# Mutations in a minibinder designed against a Chlorobiaceae FeoC domain protein

The target is an HTH-type (helix-turn-helix) FeoC domain-containing transcriptional regulator from Chlorobiaceae, and the sequence used may be a single domain of it.

Target sequence: MTLTDLKGFLIERSRVSVGEIAGHFNTDKGTVESMLDHWVRKGKVEKKVGDAFSSTCCGKCGGHHVTWYRWIDG

Starting minibinder, 72 residues: SISIEEAFREIEAFIEMFLNNPREIIRNPGFVSRHVSRFESVKRRFEREGSEEAEDVIDAAEFAIELIERNR

Predicted starting complex, target first:
């Protein structure tokens, strides 16, 4: 997965999670986060932490937050 | 001097290589130092151009440097 690949993926979508990106590209989540956080510092990507309750987790996984990234229209 | 396209490809190739094997790469501090110096030079070179295409190269160079420094 390259920076070009990740940029294209983000542009196609309005909002994505690290898990979606990592699963799509079969790439480590830490790698994906590093690339995204770099762009957040440059002001090219918006990072949001949203509350999410996952019924697929045991239902008692309190404090589960989903971090979403969105390419800022240039 | 290197073209914008060549510079960008070089940096992307390094990032991909680094992320696949970061521990093996940081075992060679001379190699790492040379790449940091190279990427800083590339960044300086393209900052003078100011085009959107050059901005992508500058961003990639900055990421590569940060990636190295974070894993040292």
């Amino acid at each position: 997965m390259t920076l070009t690949d990740l940029k294209g993926f983000l542009i196609e979508r309005s909002r994505v999670s690290v898990g979606e990106i990592a699963g799509h590209f079969n790439t480590d989540k830490g790698t994906v986060e590093s690339m995204l956080d770099h762009w957040v510092r440059k002001g090219k990507v918006e990072k949001k932490v949203g509350d999410a309750f996952s019924s697929t987790c045991c239902g008692k996984c309190g404090g589960h937050h989903v971090t979403w990234y969105r390419w800022i229209d240039g | 001097s290197i073209s914008i396209e060549e510079a960008f490809r070089e940096i992307e190739a390094f990032i991909e290589m680094f992320l696949n094997n970061p521990r093996e790469i940081i075992r060679n501090p001379g190699f790492v130092s040379r790449h940091v110096s190279r990427f800083e030079s590339v960044k300086r070179r393209f900052e003078r151009e100011g085009s959107e295409e050059a901005e992508d190269v500058i961003d990639a160079a900055e990421f590569a440097i940060e990636l190295i420094e974070r894993n040292r």

The target's site is mostly helical. It combines the nonpolar or aromatic L3, M35, H38 and W39 with the small polar T2, T4, T31 and S34 and the basic K7, R41, K42 and K44. The starting binder meets it with helices 1 and 4.

All structures and binding changes described here are computational predictions, not experimental observations. Each round mutates the template, meaning the best design so far, and is compared with it. Mutated positions always belong to the binder.

## Round 1: positions 49 and 72

The mutations are E to V at position 49 and R to Q at position 72, both replacing loop residues with no persistent target contact. Predicted affinity rises, and the variant becomes the template.

Neither new residue engages the target. Elsewhere, binder E52 gains a salt bridge to target K7, while binder L19 and R70 lose contact with target T31 and S34, respectively. These indirect changes do not clearly explain the gain.

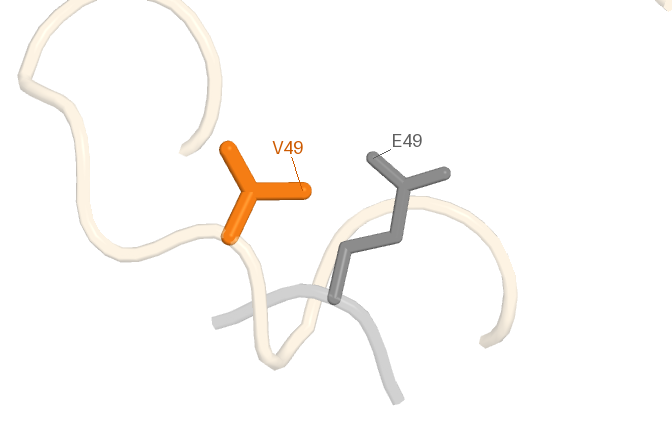
E to V at position 49, with the old side chain gray and the new one orange; target residues, blue in close-ups, are too distant to appear. Throughout, dashed lines are the polar contacts of just the one model drawn; a bond that most other predictions lack is treated as absent in the text.

## Round 2: positions 52 and 66

E to T at position 52 accompanies E to Q at position 66. E52 pairs with target K7, and E66 hydrogen-bonds to target H38 and pairs with R41. Predicted binding is much weaker, so the template stays.

The variant cannot be placed reliably on the target. Losing two acids opposite basic residues may be responsible, though their effects cannot be separated.

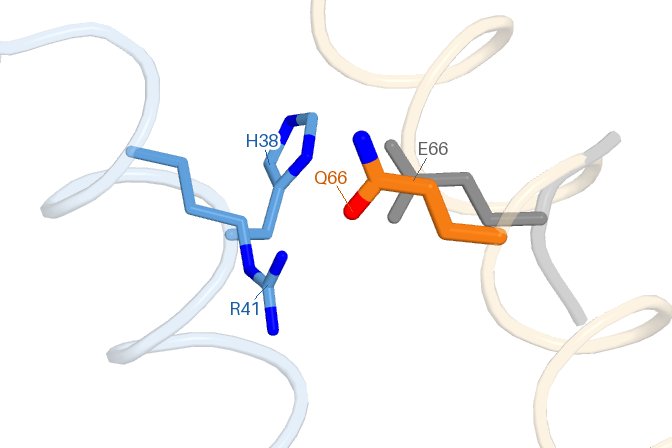
E to Q at position 66, with target H38 and R41.

## Round 3: position 63

F to L at position 63 replaces a ring that rests against target L3, S34, M35 and H38. Predicted affinity is essentially unchanged, and the template keeps F63.

Leucine reaches only M35 and H38. Binder I15, E16 and L19 gain contacts with target L3, T2 and M35, respectively, while the salt bridges from binder E52 and D56 to target K7 disappear. Added helix 1 packing may offset the losses.

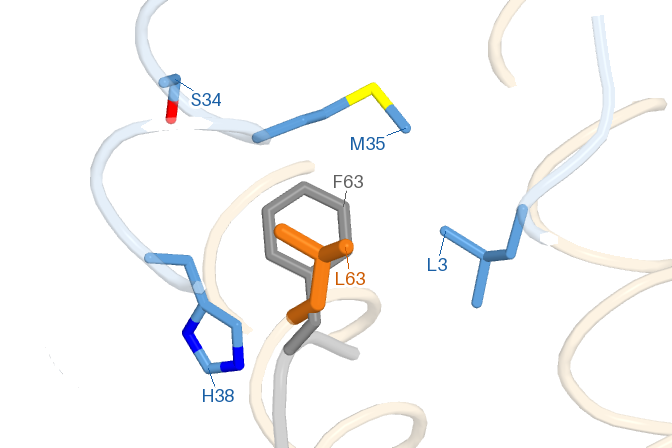
F to L at position 63, with target L3, S34, M35 and H38.

## Round 4: positions 55 and 66

This round combines E to Y at position 55 with E to I at position 66. E55 forms a salt bridge to target K44, and E66 engages target H38 and R41. The variant underperforms in silico and is dropped.

Y55 finds no lasting partner, I66 lies against H38, and both bridges to target K7 are lost. A few new contacts elsewhere apparently cannot replace the missing charge pairs.

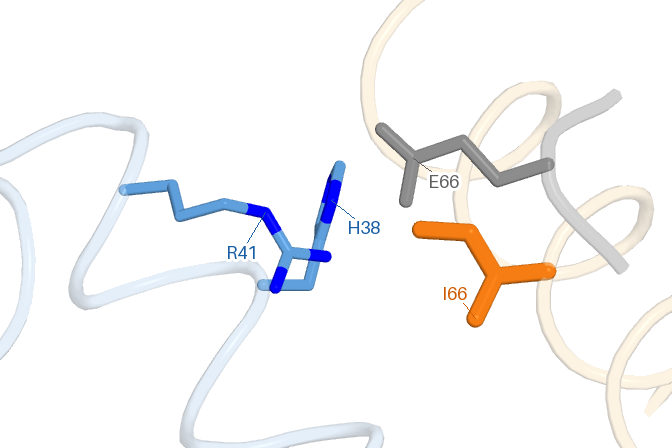
E to I at position 66, beside target H38 and R41.

## Round 5: positions 52 and 59

E to Q at position 52 comes with D to G at position 59. E52 pairs with target K7, while D59 bridges to target K42 and K44 and has a backbone hydrogen bond with H38. Predicted affinity falls, and the template is retained.

Q52 only grazes K7, and G59 keeps just the backbone bond. Lost salt bridges are a likely cause, and glycine may also destabilize helix 4.

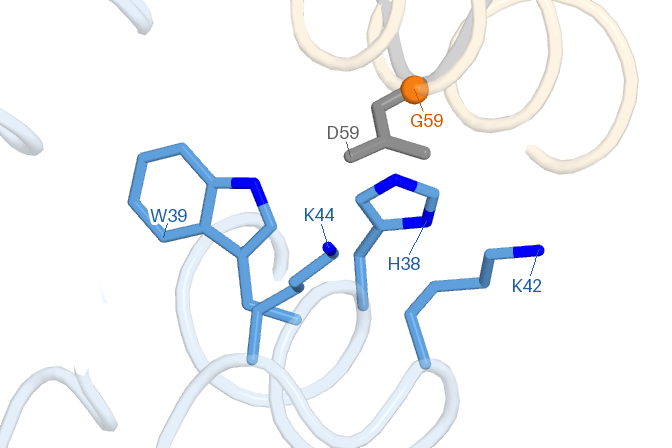
D to G at position 59, with target H38, W39, K42 and K44.

## Round 6: positions 12 and 63

The mutations are E to R at position 12 and F to Q at position 63. E12 touches target T2 and hydrogen-bonds to T4, and F63 covers the patch around target M35. Predicted affinity falls sharply, and neither mutation is kept.

No dependable binding arrangement emerges. A polar amide may suit that patch poorly, and arginine brings positive charge toward an already basic site.

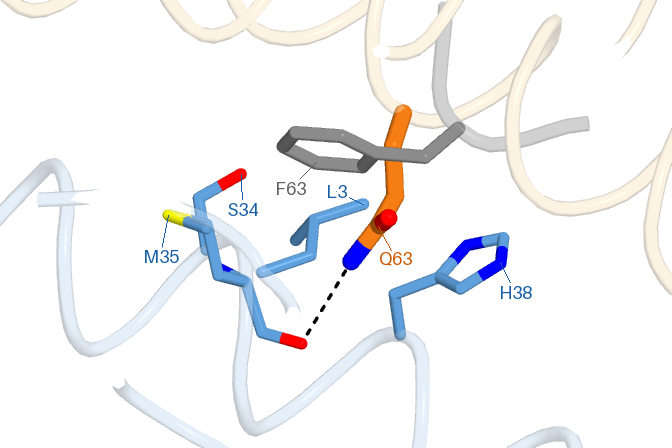
F to Q at position 63, with target L3, S34, M35 and H38.

## Round 7: positions 55 and 59

E to W at position 55 joins D to W at position 59. Both acids pair with target K44, and D59 also contacts target K42 and H38. The variant greatly underperforms in silico, leaving the template unchanged.

Its position on the target is too uncertain to assign contacts. The two bulky rings cannot form salt bridges and may crowd the interface.

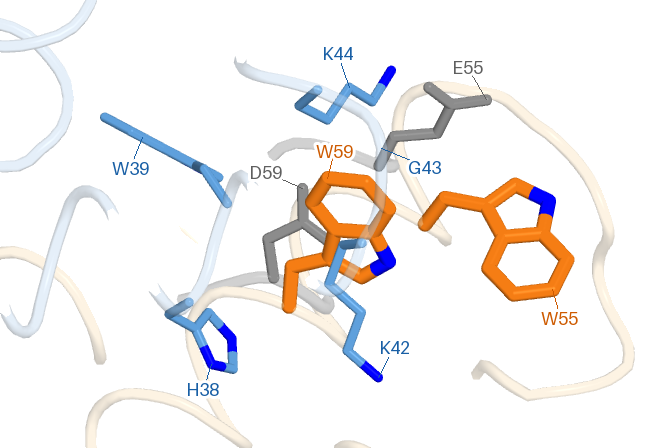
D to W at position 59 and E to W at position 55, with target H38, W39, K42, G43 and K44.

## Round 8: positions 59 and 66

D to M at position 59 is paired with E to V at position 66. Between them, the original acids contact target H38, R41, K42 and K44. Predicted binding is weaker, and the variant is set aside.

The binder shifts, with M59 against target W39 and K42, V66 lacking a consistent partner, and both bridges to target K7 gone. Nonpolar packing seems an incomplete substitute for charge pairing here.

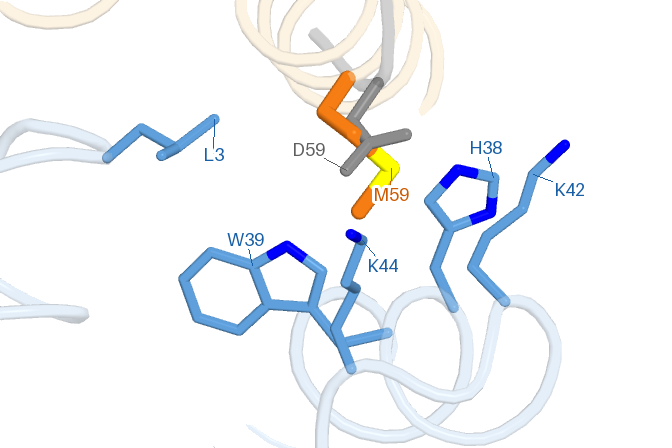
D to M at position 59, with target L3, H38, W39, K42 and K44.

## Round 9: position 12

E to N at position 12 shortens and neutralizes a residue that touches target T2 and hydrogen-bonds to T4, including its backbone. Predicted affinity rises substantially, and N12 enters the template.

Asparagine keeps only the T2 contact. Binder D59 now hydrogen-bonds to target H38 and W39, giving up its backbone bond with H38 and its packing against target K42, though that salt bridge remains. The shorter residue may let helix 4 settle more favorably, since the local contacts alone do not explain the gain.

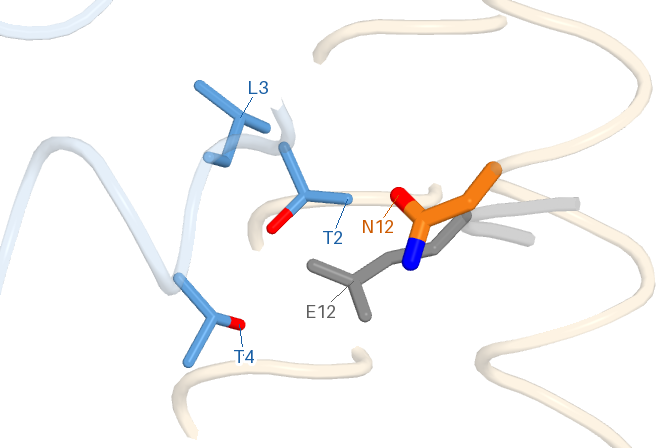
E to N at position 12, with target T2, L3 and T4.

## Round 10: position 18

F to M at position 18 alters a helix 1 residue with no sustained target contact. Predicted binding is about the same, so F18 remains.

Methionine also stays out of the interface, which probably explains why this exchange of hydrophobic residues matters little.

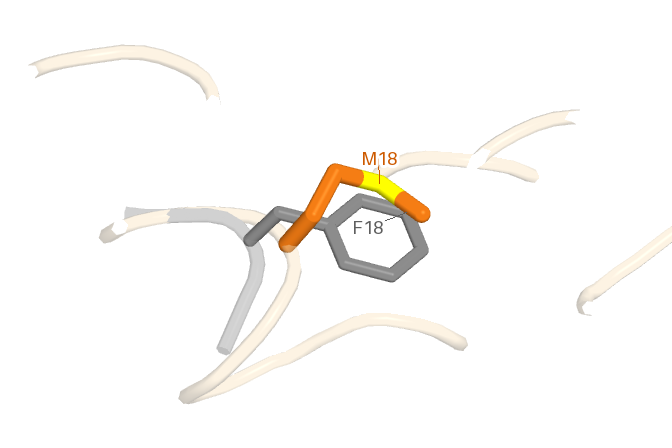
F to M at position 18, with no target residue near enough to draw.

## Round 11: position 62

E to W at position 62 replaces an acid that lies against target K42 and forms a salt bridge with it. Predicted binding is far weaker, and the template keeps E62.

Tryptophan leans on target H38 instead, and the binder moves, gaining a bridge from its E55 to target K44. This single mutation suggests that position 62 needs its charge, cannot accommodate a large ring, or both.

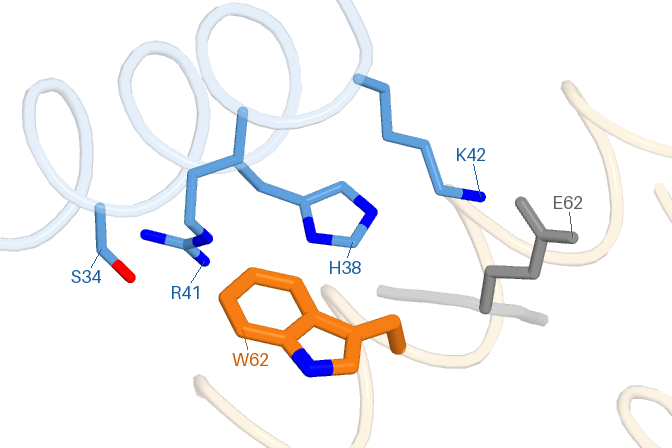
E to W at position 62, with target S34, H38, R41 and K42.

## Round 12: positions 24 and 66

E to R at position 24 accompanies E to S at position 66. E24, in helix 2, has no regular target partner, whereas E66 bonds to target H38 and R41. The variant outperforms the template in silico and replaces it.

R24 also lacks a target partner, and S66 merely brushes H38 and R41. The E66 interactions thus appear dispensable in this setting, but the contacts do not explain the gain, and neither mutation can be credited alone.

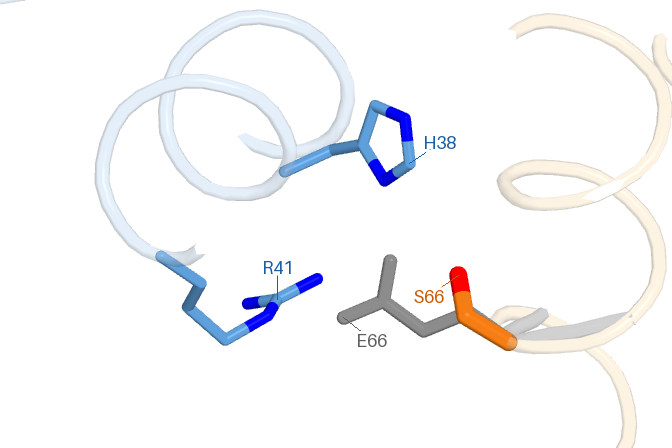
E to S at position 66, with target H38 and R41.

## Round 13: positions 56 and 62

D to Q at position 56 and E to Q at position 62 replace acids paired with target K7 and K42, respectively. Predicted affinity falls steeply, and both mutations are discarded.

The modelled complex is unreliable. Glutamine is still polar and close to glutamate in size, so lost charge is a plausible cause at one or both positions.

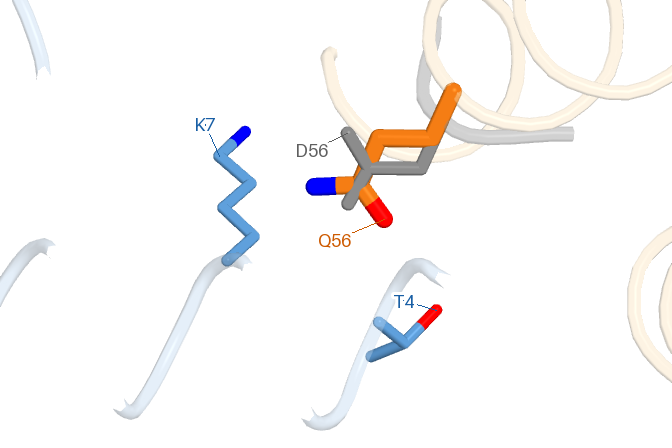
D to Q at position 56, with target T4 and K7.

## Round 14: positions 56 and 60

The mutations are D to N at position 56 and A to R at position 60. D56 pairs with target K7, and A60 lightly touches target L3. The variant underperforms by a wide margin in silico, so the template stands.

No trustworthy placement is found. Asparagine removes the charge facing K7, and arginine may be too large for the space beside L3.

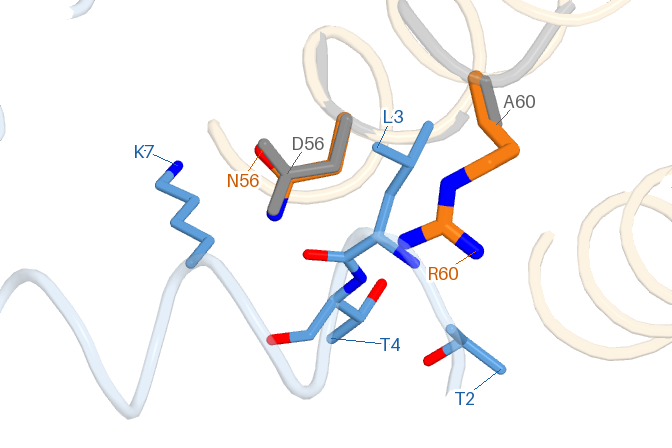
A to R at position 60 and D to N at position 56, overlaid on the template's pose, with target T2, L3, T4 and K7.

## Round 15: positions 59 and 62

D to I at position 59 comes with E to F at position 62. Both acids pair with target K42, and D59 hydrogen-bonds to target H38 and W39. Predicted binding is much weaker, and the acids are retained.

The binder's orientation is left unresolved. Neither replacement can make those side-chain bonds, which probably leaves K42 without a partner.

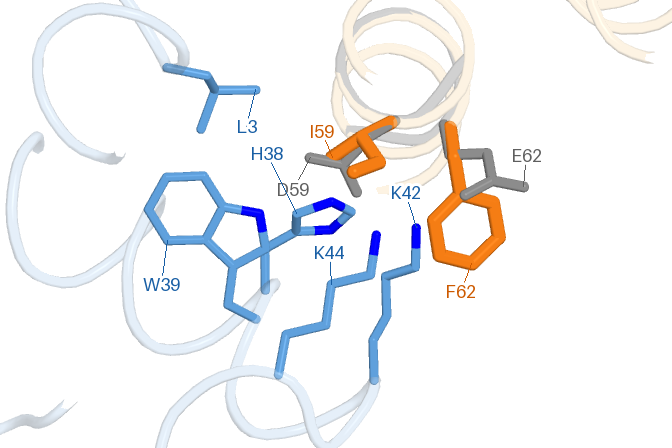
D to I at position 59 and E to F at position 62, overlaid on the template's pose, with target L3, H38, W39, K42 and K44.

## Round 16: positions 56 and 66

This round tests D to S at position 56 with S to Q at position 66. D56 bridges to target K7, and S66 scarcely reaches target H38 and R41. Predicted affinity falls markedly, and the template is kept.

Q66 hydrogen-bonds to both H38 and R41, but S56 has no stable contact. The lost salt bridge may outweigh the new bonds, although glutamine could carry a cost of its own.

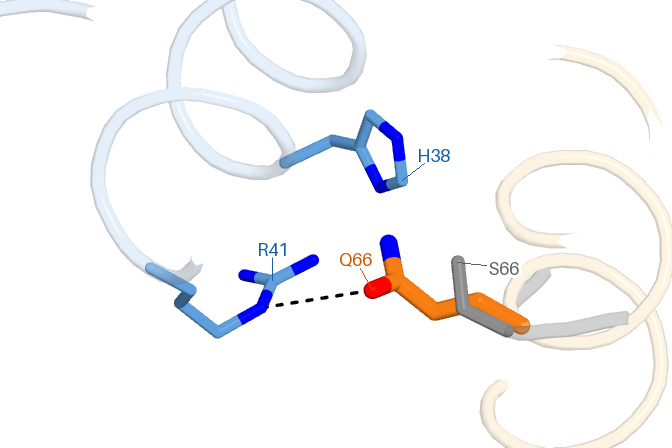
S to Q at position 66, with target H38 and R41.

## Round 17: position 11

I to V at position 11 trims a helix 1 residue that has no consistent target contact. The variant performs comparably in silico and is not adopted.

Valine likewise makes no lasting contact, so the missing carbon probably has little bearing on the interface.

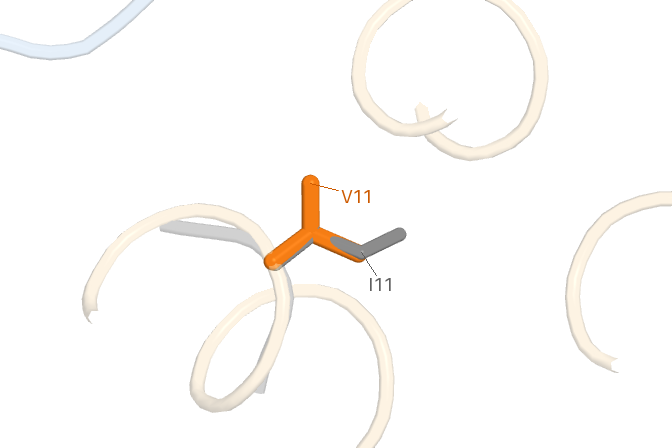
I to V at position 11, with no target residue close enough to show.

## Round 18: positions 63 and 70

F to Q at position 63 joins R to W at position 70. F63 rests on target L3, S34, M35 and H38, and R70 lies against target R41 despite their like charges. Predicted binding is far weaker, and neither mutation is carried forward.

The binder repositions. Q63 touches L3, M35 and H38 and hydrogen-bonds to the M35 backbone, while W70 meets target G30. Binder N12 and I15 gain contacts, but L19 leaves target T31 and both bridges to target K7 break. As in round 6, a polar residue at 63 may be unfavorable, though neither round isolates it.

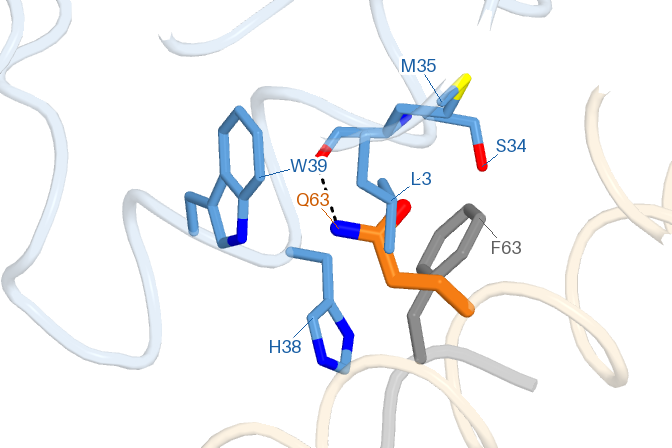
F to Q at position 63, with target L3, S34, M35, H38 and W39.

## The resulting design

The best design is the template from round 12, with far stronger predicted binding than the start. It carries E to N at position 12, E to R at position 24, E to V at position 49, E to S at position 66 and R to Q at position 72. Its interface is modelled with confidence.

Final sequence: SISIEEAFREINAFIEMFLNNPRRIIRNPGFVSRHVSRFESVKRRFERVGSEEAEDVIDAAEFAISLIERNQ

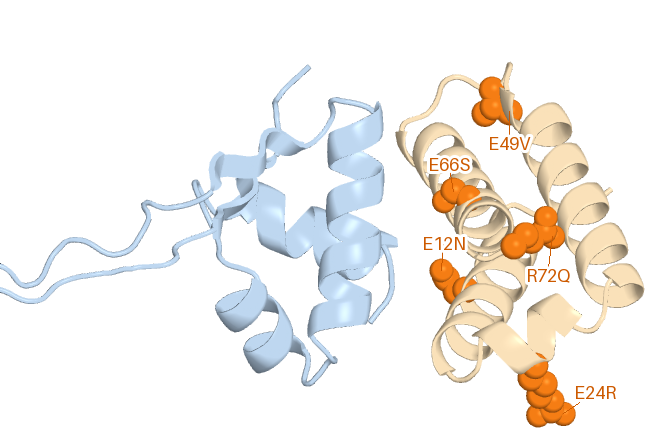
The final complex, with the target pale blue, the binder pale orange and side chains that differ from the start as orange spheres.

## What this target wants from a binder

The predictions favor an acidic face on binder helix 4. E52 and D56 pair with target K7, D59 and E62 pair with target K42, and D59 also hydrogen-bonds to target H38 and W39. Every variant replacing one of these acids has lower predicted affinity, although only position 62 is tested alone.

Beside them, the predictions favor a hydrophobic residue at binder position 63 against target M35 and H38, with leucine serving about as well as phenylalanine. On helix 1, asparagine is strongly preferred to glutamate at position 12, next to target T2, and L19 adds packing against target T31. Position 66 can be a small serine, at least alongside binder R24, and conservative changes at 11 and 18 matter little.

The predictions argue against neutralizing the four acids or exchanging them for bulky nonpolar residues. Less certainly, because the evidence comes from paired mutations, they also disfavor glutamine at 63 and arginine at 12 or 60.